# Side-chain changes in a minibinder against YuzD

The target was the putative disulfide oxidoreductase YuzD from Sporolactobacillaceae.

Target sequence: MRLTVYGADVPCPSCIHSPSSIETMEWLDAAIKRKFPNAPIEVQYVDIYHPLTEEDHYFTEKILKDEYFYPLVVASGQVIAEGDPRLKTIFQFLSEQGVAKAE

Starting binder sequence: SILRRMIALLERMRRELREMLRRGIGDREKVRKLLRLVQRAHGRVRELLAAGEPVDPVSLHNLANVIHQFQRRIAKLRAAN

The two are predicted to dock like this:
């Protein structure tokens, strides 16, 4: 299973110490690896200005058209979270997909 | 505190979005979705304030960032007639 985090990683001159969307991806990846250490879950980051796949184009266009808020978390073609992704929401989705937790 | 400032901003946005719905300003479905998201963020920030615990820096950044996105979206919805 793959989770994709769509975001912007362009530095903001007035945002001196703000974590980036890529830091959100890394935070999710670390938390998922800790909670589900034996599950085949990949977390990837896609910049909204540089989509690679047809699916990436679909979701990044919706973000750029203000239809979704970033960071946007997508798995299995489904939006799981937008703007403020919460670990509780992500973990509940993964559990509902039958992913085994840490022993 | 930053959490109290976020609450004040979100409450102002909630009032503005409700007024926009009453007056028919902006795309109705987009305004309704934004109102839902503003109310969700408001509840989240109030939970964090009530807990009194240090807030995870990533969560705090994402909340600040999405609040900024909400402000920009409200302005766009109003400007679209």
């Amino acid at each position: 299973m793959r989770l994709t985090v769509y975001g912007a990683d362009v530095p903001c001159p007035s945002c001196i110490h703000s974590p980036s969307s890529i830091e959100t991806m890394e935070w999710l990846d670390a938390a998922i690896k800790r909670k589900f250490p034996n599950a085949p879950i990949e977390v990837q980051y896609v910049d909204i200005y540089h989509p690679l796949t047809e699916e990436d184009h679909y979701f990044t266009e919706k973000i750029l058209k203000d239809e979704y808020f970033y960071p946007l978390v997508v798995a299995s073609g489904q939006v799981i979270a937008e703007g403020d992704p919460r670990l509780k929401t992500i973990f509940q989705f993964l559990s509902e997909q039958g992913v085994a937790k840490a022993e | 505190s930053i959490l109290r400032r976020m609450i004040a901003l979100l409450e102002r946005m909630r009032r503005e979005l409700r007024e926009m719905l009453r007056r028919g300003i902006g795309d109705r479905e987009k305004v309704r979705k934004l109102l839902r998201l503003v109310q969700r963020a408001h509840g989240r920030v109030r939970e964090l304030l009530a807990a009194g615990e240090p807030v995870d820096p990533v969560s705090l950044h994402n909340l600040a960032n999405v609040i900024h996105q909400f402000q920009r979206r409200i302005a766009k919805l109003r400007a679209a007639n």

All structures and outcomes were computed rather than measured, with each effect judged by comparing how the predicted interfaces scored.

## Helices 2 and 3 and the loop between them

The starting binder served as the first template, the design to which changes were made until a variant outscored it. A41F replaced a helix 2 alanine that had no consistent contact with the target. The variant scored about level with the template and was set aside. The new ring only grazed target E82, G83 and D84, and binder R40 replaced K33 in a salt bridge to target E82. The ring probably buried too little surface to matter.

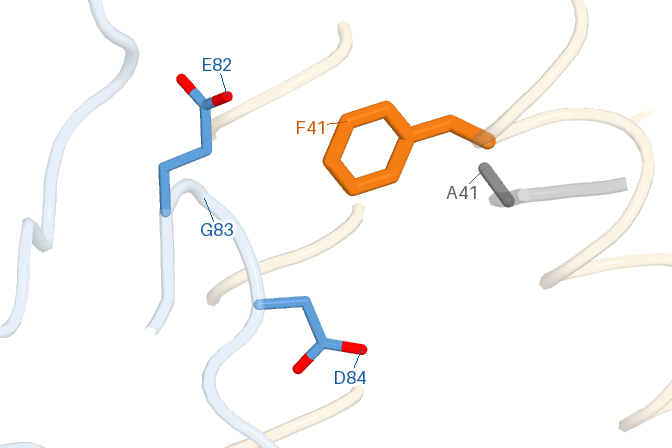
A41F beside target E82, G83 and D84, with the old side chain in gray, the new one in orange and target residues in blue. Each close-up shows one of several predicted models, with close polar atoms joined by dashes; the text goes by what most predictions agree on, which may be fewer bonds.

D56V+N65W+K76R altered three polar binder residues. D56 in the loop had rested against target W27, while in helix 3, N65 had brushed target Y70 and P71 and K76 had formed a salt bridge with target D66. This variant was predicted to bind more weakly. It could not be placed reliably on the target, so no contacts were available to explain the loss.

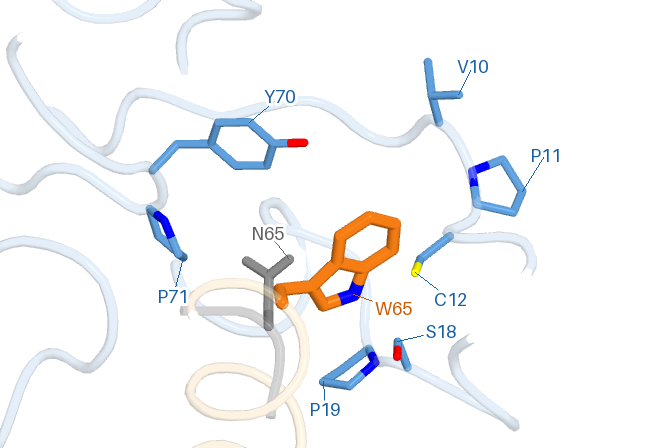
N65W among target residues including P19, Y70 and P71.

In D56S+S59W+F70W, the loop aspartate beside target W27 changed together with S59, which had lightly touched target W27 and D84, and F70, which had lain against target F69. The variant scored below the template, and its binding geometry was uncertain. Two tryptophans may have crowded the interface, although neither was tested alone.

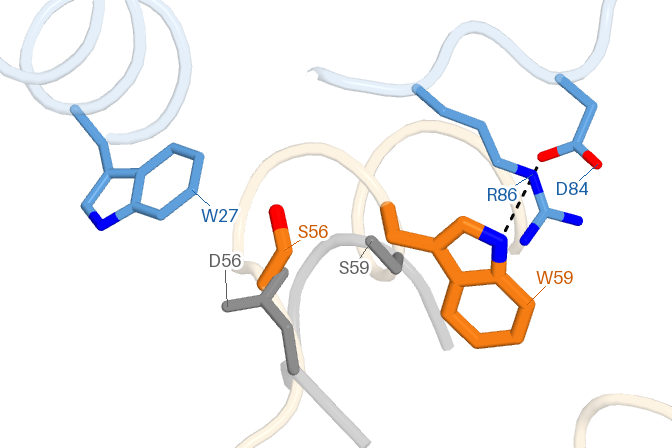
S59W and D56S near target W27, D84 and R86.

## Around target P19, F69 and Y70

L34F+H61I+Q69I changed a leucine that touched target F69 and two hydrogen-bonding residues. Binder H61 had met target S18 and P19 and bonded to the P19 backbone; binder Q69 had met target F69 and Y70 and bonded to the Y70 backbone. The modelled interface deteriorated sharply, leaving no dependable structure of the complex. An isoleucine side chain can make neither hydrogen bond, which plausibly contributed.

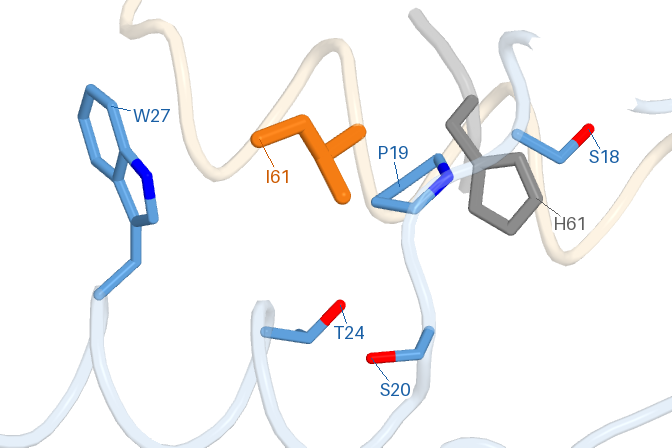
H61I with target S18, P19, S20, T24 and W27.

All three binder residues replaced in L34I+Q69V+F70W had been in contact with target F69. Predicted binding was much weaker. No trustworthy arrangement emerged, but reshaping so many neighbors of one ring, while removing the glutamine's hydrogen bond, may have spoiled the fit.

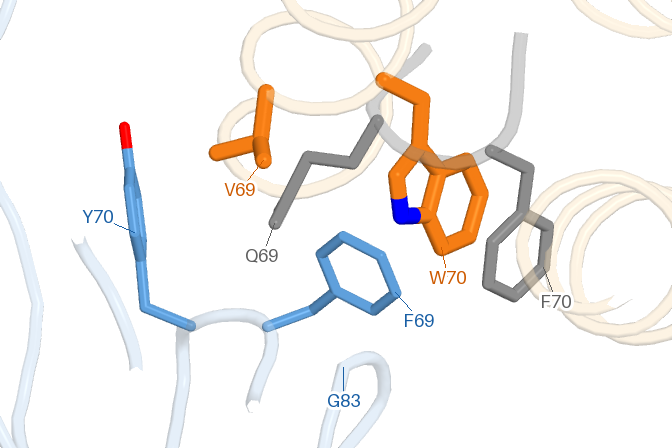
Q69V and F70W beside target F69, Y70 and G83.

N62T+Q69W+K76Y ran along helix 3. Binder N62 had hydrogen-bonded to target T24 and touched P71, binder Q69 had held the target Y70 backbone, and binder K76 had paired with target D66. The combination scored far below the template. With no reliable placement, the loss could not be divided among these polar contacts.

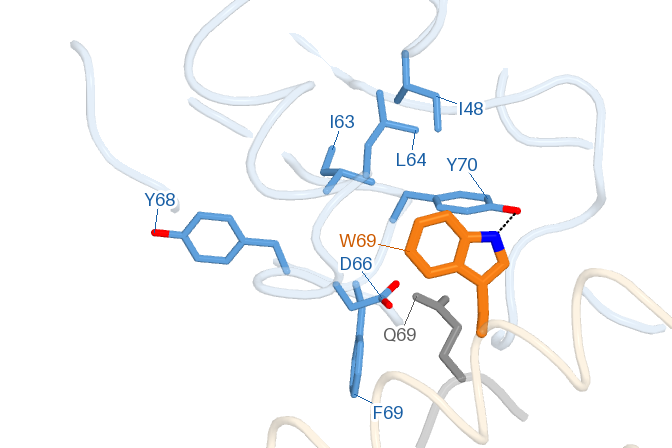
Q69W, from the triple variant, near target residues including D66, F69 and Y70.

Q69W was then made alone, replacing the glutamine that lay against target F69 and Y70. It was predicted to bind far more weakly, again without a credible bound structure. This one change was therefore enough for a large loss. Every variant with isoleucine, valine or tryptophan here fared very poorly, suggesting that the site needed a slender side chain able to hydrogen-bond to the target backbone.

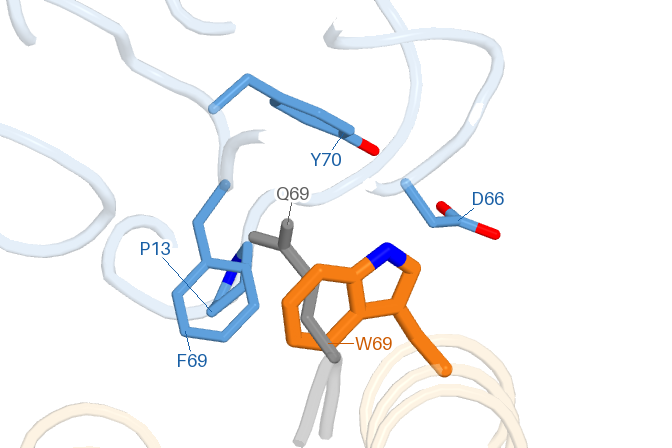
Q69W alone, with target P13, D66, F69 and Y70.

E29R+H61Y+F70M involved binder E29, which had no lasting target contact, H61 beside target S18 and P19, and F70 beside target F69. The score was essentially unchanged, and the template stayed. Binder R29 remained off the interface, Y61 kept the histidine's contacts and added target S20, and M70 still met target F69. The replacements apparently did much the same work as the originals.

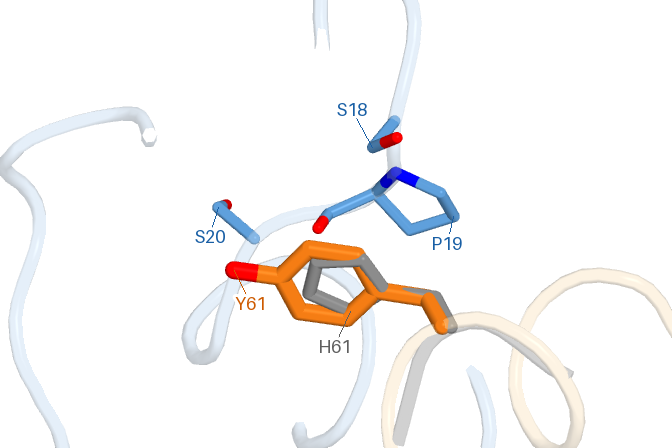
H61Y alongside target S18, P19 and S20.

L37A shortened a helix 2 leucine that leaned on target F69. The modelled interface improved, and this variant became the template. The alanine still touched that ring. Elsewhere, binder E47 gained a salt bridge to target R86 and binder R73 a hydrogen bond to the target Y68 backbone, while binder K33 lost its bridge to target E82. A smaller side chain may have let the helices settle more favorably.

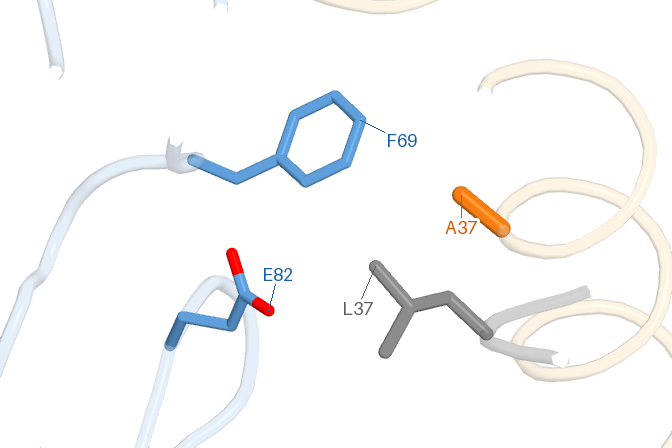
L37A near target F69 and E82.

## From target W27 to D66, along helix 3

On the L37A template, R44E+V58L+H61Q changed three interface residues. Binder R44 had bridged to target D84 while lying against the like-charged R86, binder V58 had touched target T24 and W27, and binder H61 had met target S18 and P19. The variant fell far below the template. Binder E44 now placed a negative charge near target D84, L58 retained only target W27, and Q61 only target P19. The bridge from binder E47 to target R86 also disappeared. Charge repulsion and poorer packing were both plausible causes.

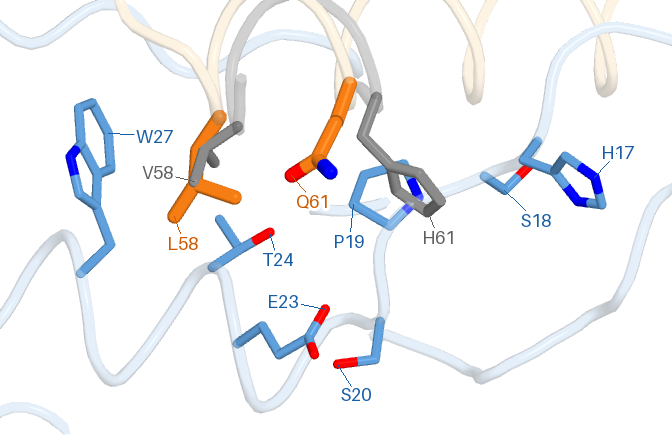
H61Q and V58L with target residues including S18, P19, T24 and W27.

R72H replaced a helix 3 arginine that had no regular partner on the target. Predicted binding hardly moved, and the change was not kept. The histidine found no partner either, which probably explained the result.

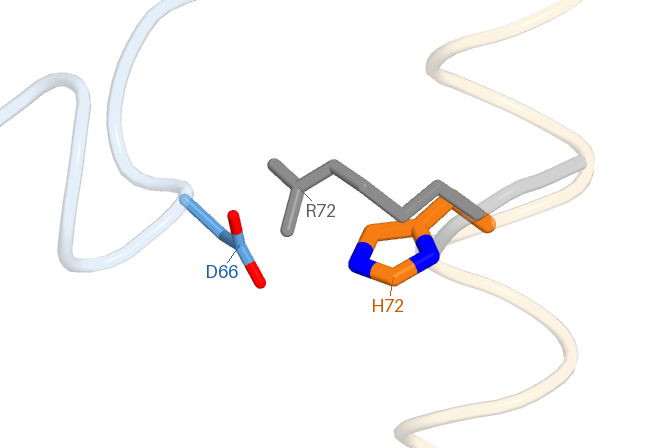
R72H and target D66.

N65L put a hydrophobic side chain where asparagine had skimmed target V10, Y70 and P71. The variant roughly tied with the template, which was retained. Leucine packed against those residues more fully, but binder D56 lost its hold on target W27. The gain and loss may have cancelled, or both may have mattered little.

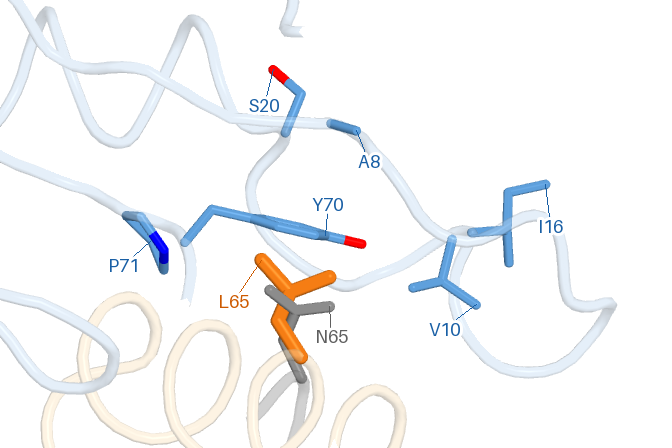
N65L among target residues including V10, Y70 and P71.

A64S added a hydroxyl to a helix 3 residue that did not engage the target. The modelled interface was no better or worse, so alanine stayed. Serine likewise made no persistent contact, as would be expected away from the binding face.

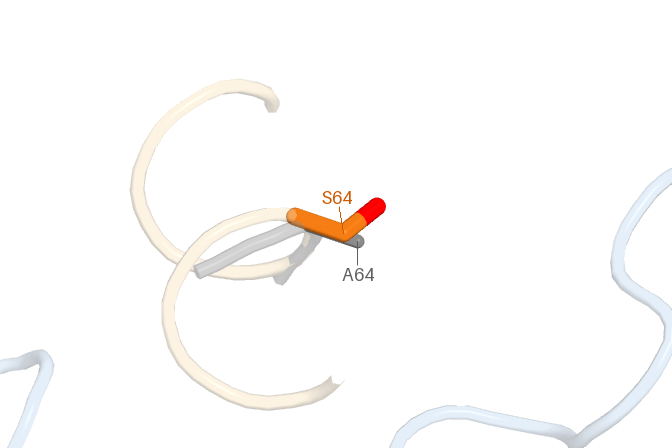
A64S, with no target residue near enough to be drawn.

R72K exchanged the unpartnered binder arginine for another positive residue. This scored about the same as the template and was not carried forward. Lysine, like histidine, formed no stable contact, so the position seemed to contribute little in this template.

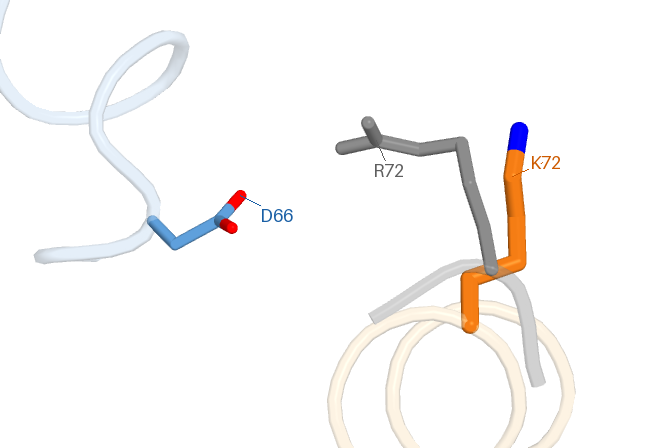
R72K and target D66.

V66R introduced a long, charged side chain where valine had nestled against target F69 and G83. Weaker binding was predicted. The arginine kept only the G83 contact, and the binder shifted on the target. Despite some new contacts, binder D56 and N62 lost hydrogen bonds to target W27 and T24, respectively, and binder L63 left target D84. The space probably suited a compact nonpolar residue.

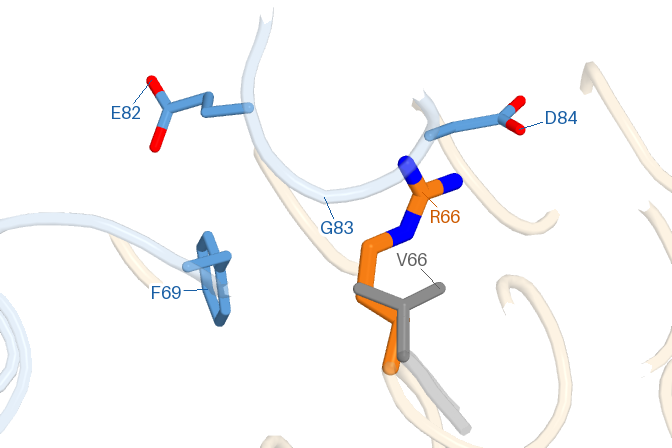
V66R beside target F69, E82, G83 and D84.

## The binder loop and the surface facing target F69

D56E lengthened the loop aspartate, which in this template both touched and hydrogen-bonded to target W27. The variant was predicted to bind more tightly, making L37A+D56E the template. Glutamate made only a glancing contact with the tryptophan, so the contacts did not explain the gain.

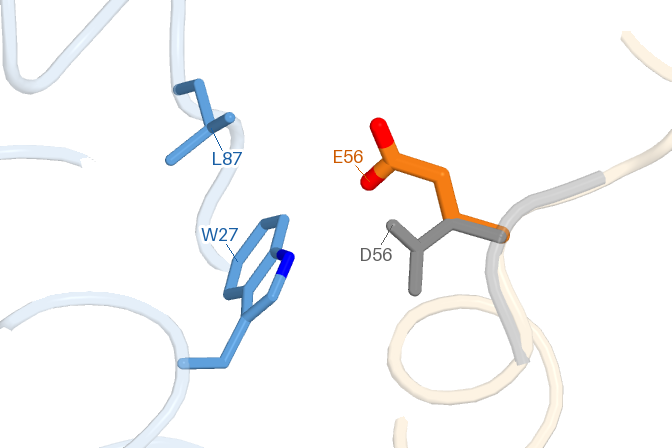
D56E near target W27 and L87.

A41F was tried on this template, where the alanine still lacked a consistent target contact. The score stayed about level, and the change was dropped. The ring lay against target G83, and binder R40 and S59 gained polar contacts with target E82 and D84, respectively. Binder V66 lost contact with target F69, however, perhaps offsetting these additions.

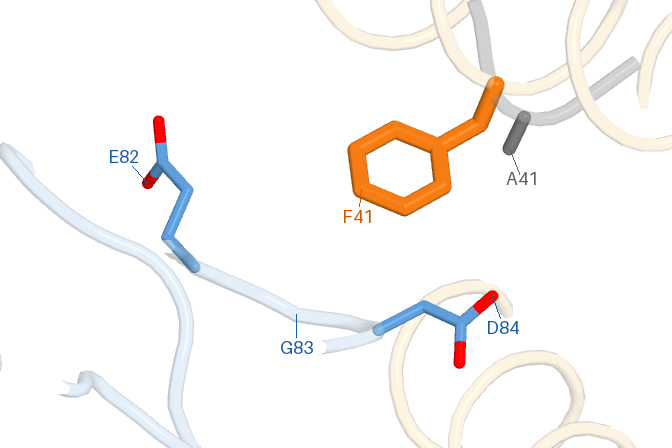
A41F on the L37A+D56E template, with target E82, G83 and D84.

A41F+S59T+F70S combined the same alanine replacement with changes to binder S59, which had grazed target D84, and F70, which had packed against target F69. The variant scored far above the template and replaced it. Binder F41 now lay against target F69, while S70 only brushed that ring and T59 still grazed target D84. Binder N62 gained a hydrogen bond to target S20 and left D84, and binder L34 lost contact with target F69. Shrinking position 70 may have allowed F41 to reach the target ring from helix 2, which would fit A41F being neutral twice with F70 present. Neither S59T nor F70S was isolated, so the credit belonged to the combination.

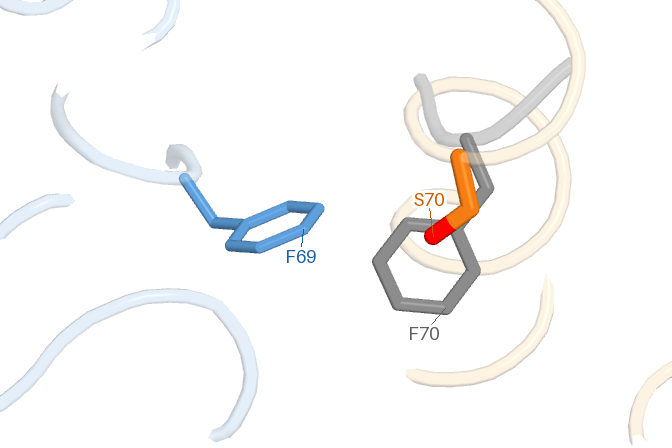
F70S beside target F69.

## The interface as a whole

The best design was L37A+A41F+D56E+S59T+F70S. It scored far above the starting binder, and its interface was predicted with confidence.

Final binder sequence: SILRRMIALLERMRRELREMLRRGIGDREKVRKLLRAVQRFHGRVRELLAAGEPVEPVTLHNLANVIHQSQRRIAKLRAAN

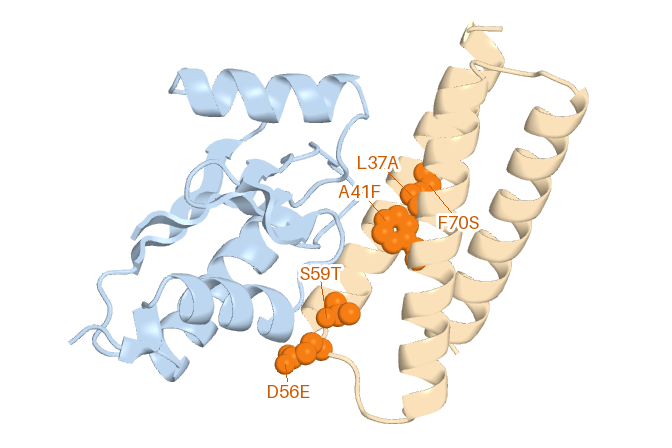
The final complex, with the target in pale blue, the binder in pale orange and side chains that differ from the start as orange spheres.

The predictions favored a closely fitted nonpolar surface around target F69, built from a small A37, an aromatic F41 and a compact V66 on the binder, in combination with S70 and T59. They strongly favored keeping binder Q69, which hydrogen-bonded to the target Y70 backbone, and preferred glutamate to aspartate at binder position 56 for reasons that remained unclear.

Other contacts surrounded this center in the final model, though most were not tested singly. Binder V58 packed against target E23, T24 and W27, and binder H61, N62 and N65 supplied hydrogen bonds in the region of target S20, E23 and T24. Positive binder residues R73 and K76 paired with target D66, joined by the previously unengaged R72. Binder R44 and E47 complemented target D84 and R86, respectively.

The predictions disfavored hydrophobic replacements for binder Q69 and arginine at position 66. On the weaker evidence of combined changes, they also argued against a negative charge at binder position 44 and tryptophan at 59, 65 or 70. Added aromatic bulk was favored only in a variant that also removed a ring from the same patch.